# Side-chain substitutions in a minibinder against a possible Fe-S protein

The starting design is a 68-residue minibinder with three helices, and the prediction cannot settle where it sits on its target, a possible Fe-S protein from Actinomycetes. All structures and binding outcomes described here are computed predictions, and none comes from an experiment.

Target sequence: MPPSMKSRTVVARVDELPPGSMTVVPVGKFGVGVYNIDGTYSAIANYCPHRGGPMCVGQLTGETTAGAAPYSQVFSRQNEFIKCPWHGWEFELASGQAAAANVRVRTYEVVVEDGDVILLGA

Starting binder: GRREELYRKFDELKPIYEKKIGKAKDEELAAIINQLFEQAEFSIEEGNDDDTIEHALNDMLKLLEENR

Predicted structure:
């Protein structure tokens, strides 16, 4: 298939997918999770590369890093990671990069056209 | 090494999967076959670690065993 023939799936109207919400688009067997985080759309496969779990039914989370003081931690980037409910693997929504492993999950482009949120290439 | 062996296994499965896609009786089965193929292909292209690639290949093998 030529690259110019990418699939296009209408996900929702813009006002049906407000900031802080998500939906799983039923493309393929497992679907694609489409998220609106603070006005930025991200789309990620609903298939955890660890063991095939339904990643997008999991919860949004952030990351914990070492703080400036000894034995301290900083939690930041809430809603930038999706945590698979099976074994707790966390993936950055924007890139698909696993937080703690050299593993990436497929992400997809989302565009808005004439008030429609459109998923590309799924 | 192990990575090379996994790539060889994917190359062996590829034509078998292409044939099964052409013979799939309904859209749901065709989508499952294609999705397993694409997951393995994606993991290889992205250079995911060997355990992840192996899991994707094992899923491909399970489908073949179930649909002989």
């Amino acid at each position: 298939m030529p690259p110019s023939m990418k699939s296009r799936t209408v996900v929702a109207r813009v006002d049906e997918l407000p900031p802080g919400s998500m939906t799983v688009v039923p493309v393929g067997k497992f679907g694609v999770g489409v998220y609106n985080i603070d006005g930025t759309y991200s789309a990620i496969a609903n298939y955890c590369p660890h063991r095939g779990g339904p990643m997008c039914v999991g919860q949004l989370t952030g990351e914990t890093t070492a703080g400036a003081a000894p034995y301290s931690q900083v939690f930041s980037r809430q809603n930038e990671f999706i945590k698979c409910p099976w074994h707790g693997w966390e993936f950055e929504l924007a890139s698909g990069q696993a937080a703690a492993a050299n593993v990436r999950v497929r992400t997809y482009e989302v565009v808005v056209e004439d008030g429609d949120v459109i998923l590309l290439g799924a | 090494g192990r990575r090379e062996e996994l790539y060889r296994k994917f190359d062996e499965l590829k034509p078998i999967y292409e044939k099964k896609i052409g013979k799939a009786k309904d859209e749901e089965l065709a989508a499952i076959i294609n999705q397993l193929f694409e997951q393995a292909e994606f993991s290889i292209e992205e250079g995911n670690d060997d355990d992840t690639i192996e899991h994707a290949l094992n899923d491909m093998l399970k489908l073949l065993e179930e649909n002989r």

Each design is built from and compared with the template, the best design so far, which at first is the starting binder. Substituted positions always belong to the binder.

## E to D at position 28, D to Y at position 49

With D28 in helix 2 and Y49 in the following loop, the design scores below the template. One substitution shortens an acidic side chain, and the other trades a charge for an aromatic ring. Neither binder has a reliable placement, so contacts cannot explain the difference.

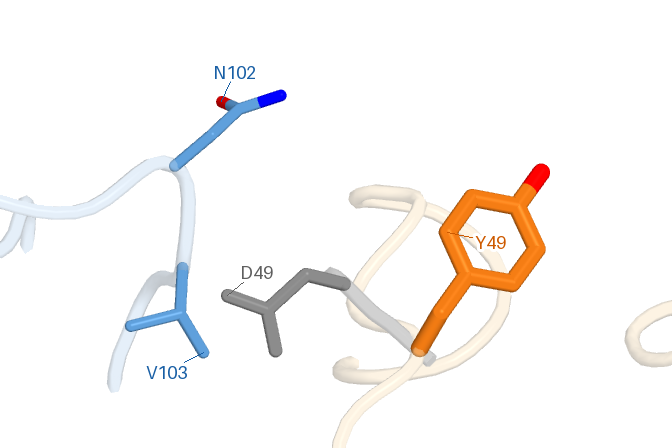
D to Y at position 49 near target N102 and V103, with the old side chain gray, the new one orange and target residues blue. Here and below, any dashes link polar atoms that lie close in one sampled model; the text follows the consensus of the predictions, so the two can differ.

## Q to V at position 35, F to E at position 42

Putting V35 and E42 into helix 2 weakens predicted binding. Valine branches near the backbone and generally suits helices less well than glutamine, while glutamate puts a charge in place of a nonpolar ring. Either could matter, but the binder's placement remains uncertain.

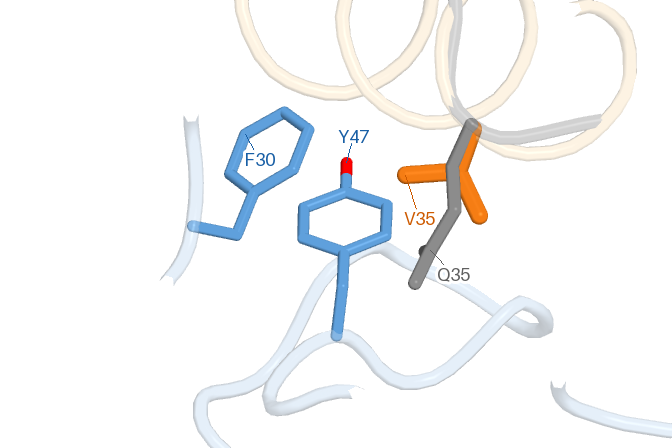
Q to V at position 35 near target F30 and Y47, with the old binder laid onto the new pose.

## D to V at position 49, D to M at position 59

The pairing of V49 in the loop and M59 in helix 3 scores below the template. Both replace aspartate with a hydrophobic side chain, and again there are no trustworthy contacts to interpret.

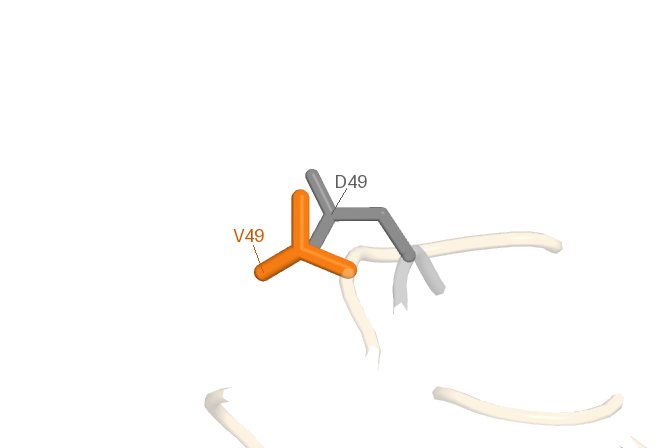
D to V at position 49, with the old binder laid onto the new pose and no target residue close enough to draw.

## A to V at position 56

Valine at position 56 makes predicted binding far stronger. The binder now takes a well-defined pose, with V56 of helix 3 resting against target Y47. The two added methyl groups plausibly fill a space beside the ring that alanine leaves open. This design becomes the template.

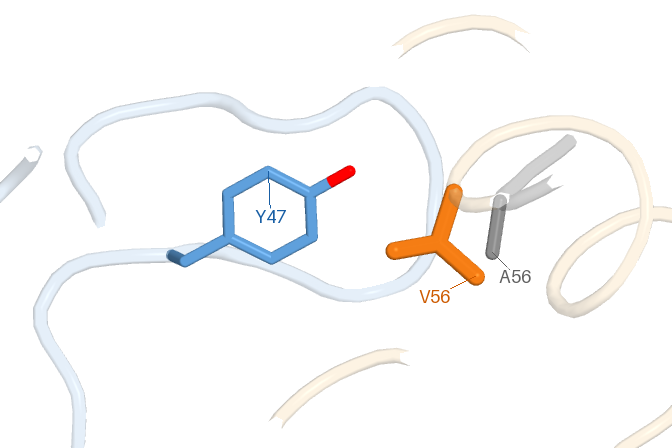
A to V at position 56 beside target Y47.

## E to M at position 38, F to Q at position 42

The design with M38 and Q42 scores far below the template and loses its defined pose. In the template, E38 forms a salt bridge with target R106, and F42 lies across target R104, V105 and R106. Methionine cannot pair with a charge, and glutamine offers less nonpolar surface than phenylalanine. Either loss could be responsible.

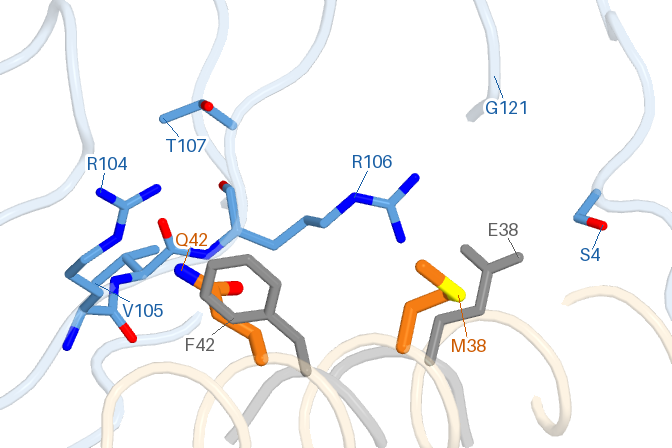
E to M at position 38 and F to Q at position 42, laid onto the template's pose near target R104, V105 and R106.

## N to M at position 34

Predicted binding is far weaker with M34. Neither asparagine nor methionine keeps a consistent contact with the target from this helix 2 position, so the contacts leave the drop unexplained.

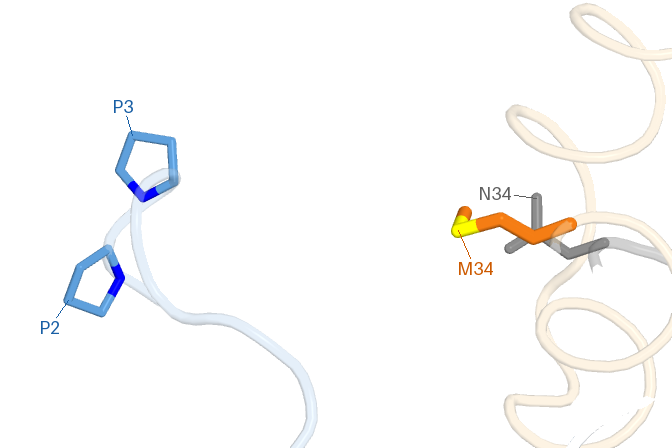
N to M at position 34, with target P2 and P3.

## A to S at position 31

Serine at position 31 scores about level with the template. A31 only grazes target G28 and K29, whereas S31 hydrogen-bonds to the backbone of G28. Meanwhile, binder L36 and L63 lose contact with target K29, and binder Q39 with target F30. The gain and losses may cancel, and the template keeps alanine.

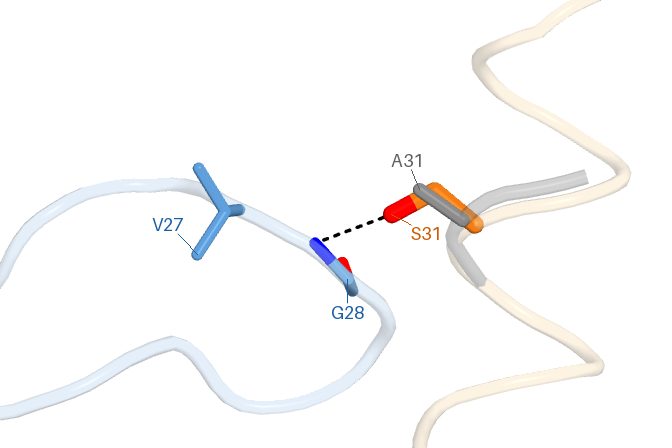
A to S at position 31 near target V27 and G28.

## D to M at position 59

On its own, M59 scores far below the template. D59 hydrogen-bonds to target Y47, and without it the binder can no longer be placed reliably. A carboxylate is a good partner for a tyrosine hydroxyl, a role that methionine probably cannot fill.

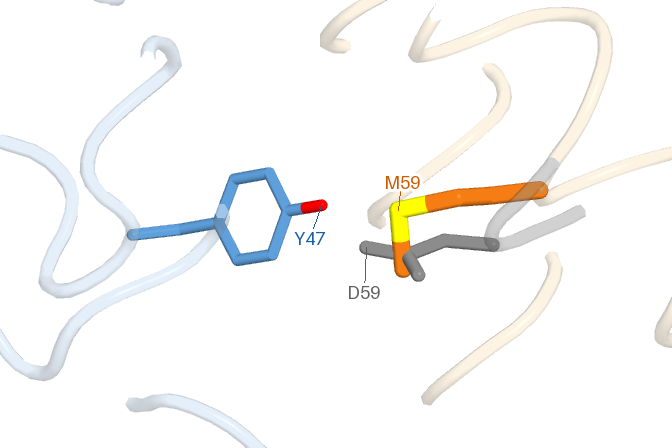
D to M at position 59 beside target Y47.

## V to L at position 56

Leucine at position 56 leaves predicted binding far weaker and the pose uncertain. It is hydrophobic like valine, but longer and branched farther out. Since both alanine and leucine fare much worse than valine, the space beside target Y47 appears to demand a particular size and shape.

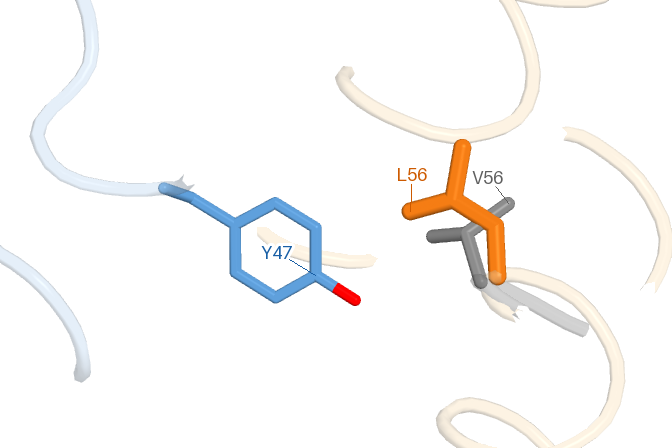
V to L at position 56 beside target Y47.

## Q to M at position 39, N to E at position 48

Together, M39 and E48 score far below the template, with no dependable placement. Q39 had touched target F30 and hydrogen-bonded to target Y108. Loop residue N48 had rested on target V103 and hydrogen-bonded to the backbone of target R104. Amides both donate and accept hydrogen bonds, and neither replacement side chain is a donor, which may explain the loss.

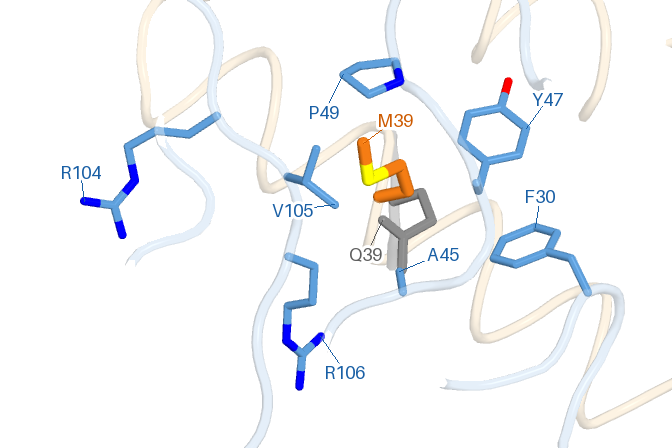
Q to M at position 39, laid onto the template's pose among target residues including F30, Y47 and R104.

## I to E at position 32, Q to F at position 35

The combination of E32 and F35 scores above the template. I32 had touched target G28 and K29; E32 keeps both, adds target F30 and hydrogen-bonds to the K29 backbone. Q35 had touched target G28 and F30 and bonded to the target backbone from K29 to G31. F35 instead nestles among target V27, F30, G31 and Y47, a largely nonpolar patch suited to a ring.

Elsewhere, binder E28 gains contact with target G28, while binder L36 and L63 leave target K29 and binder Q39 leaves target F30. The substitutions may be complementary, with E32 taking over a backbone bond as F35 adds packing. Both enter the template.

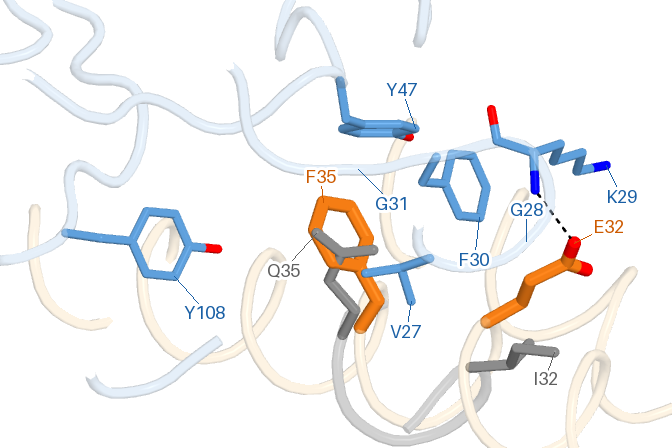
I to E at position 32 and Q to F at position 35, near target V27 through G31, Y47 and Y108.

## F to I at position 35, F to E at position 42

With I35 and E42, predicted binding becomes far weaker and the pose is unresolved. Helix 2 loses two rings at once, one from the patch around target F30 and Y47 and one from target R104 through R106. Their separate costs cannot be told apart.

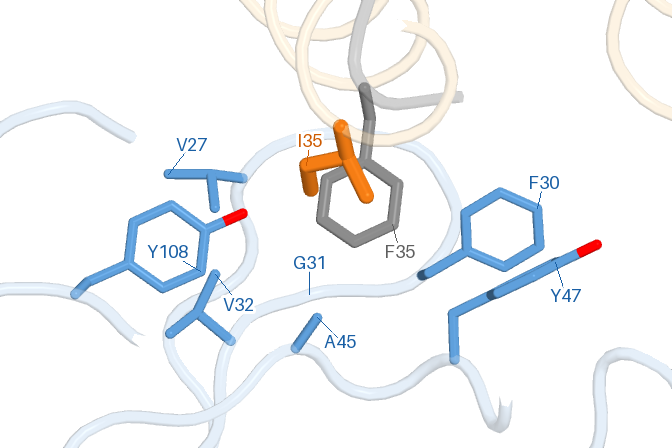
F to I at position 35 among target residues including V27, F30, G31 and Y47.

## F to Y at position 35, L to E at position 36

A design carrying Y35 and E36 scores far below the template. Y35 touches target G28 and F30 and hydrogen-bonds to the backbone of target G31, but lacks phenylalanine's contacts with target V27 and Y47. L36 had packed against target F30 and Y47, whereas E36 only brushes them and target K29. Binder E28 and E32 also lose target G28, and E32 loses its backbone bond. Added polarity seems to suit this patch poorly.

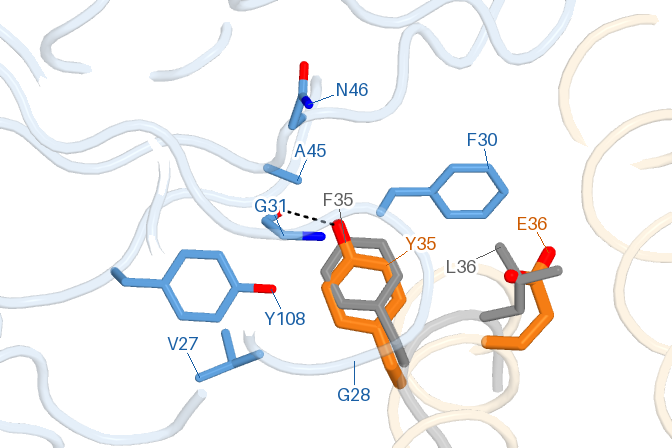
F to Y at position 35 and L to E at position 36, near target V27, G28, F30 and G31.

## G to A at position 22, D to E at position 49

Predicted binding is stronger with A22 and E49. D49 touches only target V103, while E49, one methylene longer, also reaches target N102 and hydrogen-bonds to its backbone. Position 22 has no lasting target contact before or after, though alanine may stabilize helix 1 better than flexible glycine. Either effect could contribute, and both substitutions are carried forward.

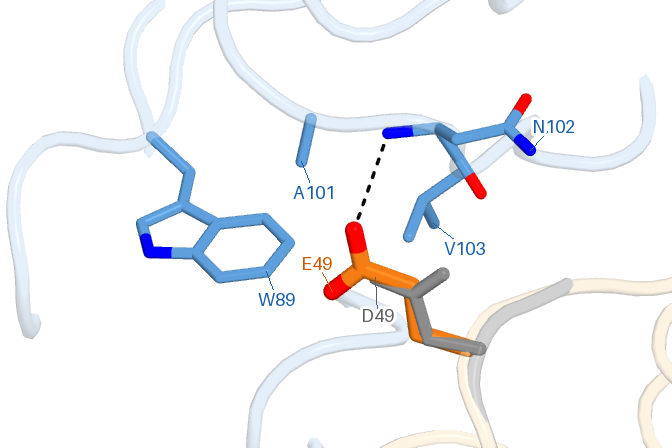
D to E at position 49 near target W89, A101, N102 and V103.

## H to W at position 55

Tryptophan at position 55 leaves predicted binding essentially unchanged. Both H55 and W55 lie against target R51 and hydrogen-bond to its backbone. Each offers a flat ring with an NH group, so the extra bulk apparently adds little. Histidine stays in the template.

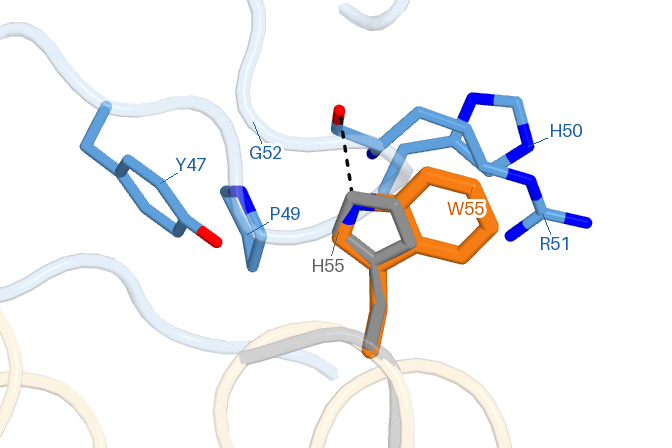
H to W at position 55 near target Y47 and P49 through G52.

## F to E at position 42, E to M at position 46

The E42 and M46 design scores far below the template. Of the three target residues that F42 covers, E42 retains only R106. M46 still touches target R104 but cannot make the salt bridge of E46, so both substitutions plausibly loosen the hold on that arginine. Farther along the helix, binder E28 and E32 lose target G28, and the bond from E32 to target K29 disappears.

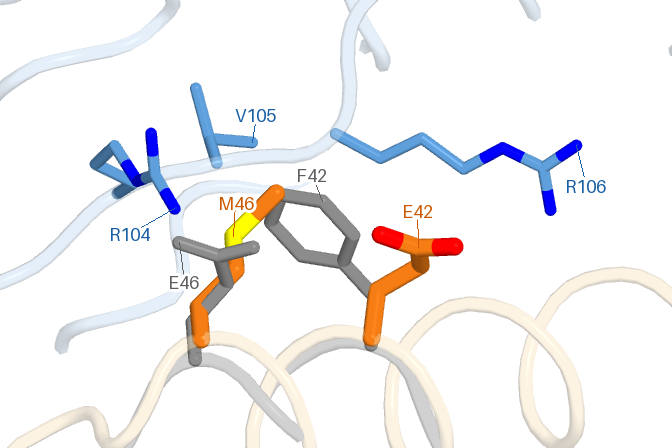
F to E at position 42 and E to M at position 46, beside target R104, V105 and R106.

## T to L at position 52

Leucine at position 52 weakens predicted binding. T52 sits against target P49 and W89, and L52 adds target H50 and V103. Binder Q39 also gains target Y47, and binder E66 forms a salt bridge with target K29. However, binder E49 loses its bond to the target N102 backbone, and binder L63 leaves target F30. The larger side chain may shift the binder, giving more contacts but a poorer fit.

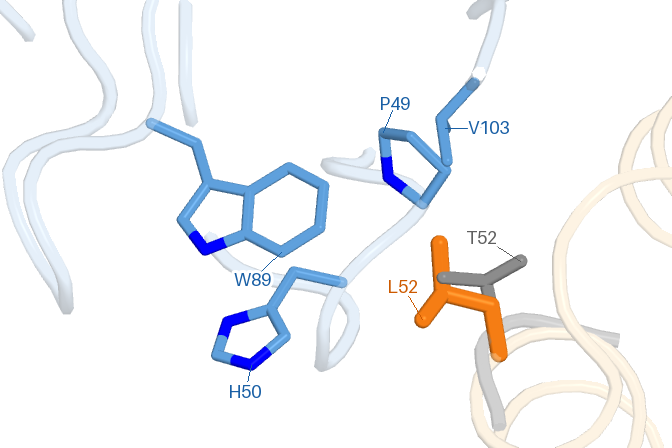
T to L at position 52 among target P49, H50, W89 and V103.

## L to V at position 36, F to D at position 42

Predicted binding is far weaker for V36 with D42. V36 touches target K29 instead of F30 and Y47. D42 gains a salt bridge with target R106 but gives up target R104 and V105.

Other contacts rearrange. Binder E28 and E32 leave target G28, which binder F35 now touches, and binder Q39 reaches target Y47. E32 trades its backbone bond to target K29 for a salt bridge. The new charge pairs apparently do not repay the lost packing.

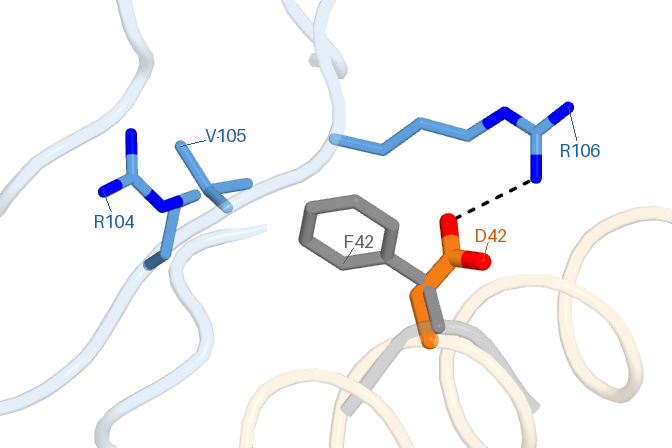
F to D at position 42 beside target R104, V105 and R106.

## The best design

The best design scores far above the start. It carries G to A at position 22, I to E at position 32, Q to F at position 35, D to E at position 49 and A to V at position 56. Its confidently predicted interface uses helices 2 and 3 and the loop between them.

Best binder: GRREELYRKFDELKPIYEKKIAKAKDEELAAEINFLFEQAEFSIEEGNEDDTIEHVLNDMLKLLEENR

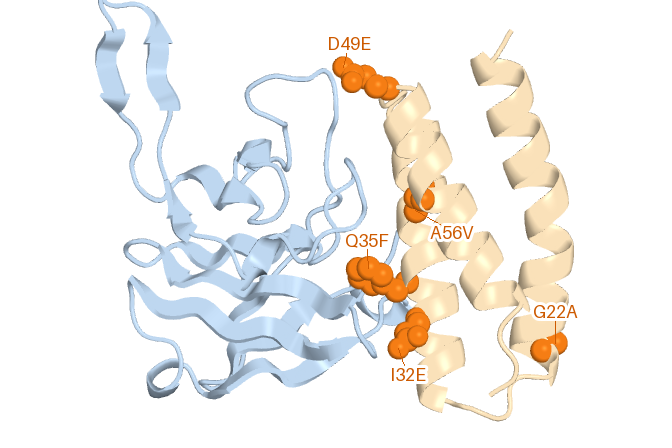
The whole complex, with the target pale blue, the binder pale orange and side chains that differ from the start as orange spheres.

## What this target wants from a binder

The predictions favor closely fitted nonpolar side chains around target F30 and Y47, supplied by binder F35, L36, V56 and L63. Single substitutions give the clearest evidence: valine is favored over alanine and leucine at position 56, and hydrogen-bonding aspartate over methionine at position 59.

Along target R104 to R106, they favor a ring flanked by acids, with binder F42 between the salt bridges of E38 and E46. Every design lacking F42 scores below its template, though each also carries a second substitution.

Around these patches, the favored design uses polar side chains. Binder E32, N48, E49 and H55 hydrogen-bond to the target backbone at K29, R104, N102 and R51 respectively, and binder Q39 bonds to target Y108. Tryptophan serves about equally well at position 55.

The predictions argue against leucine at positions 52 and 56, against making positions 35 and 36 more polar together, and, for reasons the contacts do not show, against methionine at position 34. An added hydrogen bond or salt bridge need not strengthen predicted binding when existing packing is lost along with it.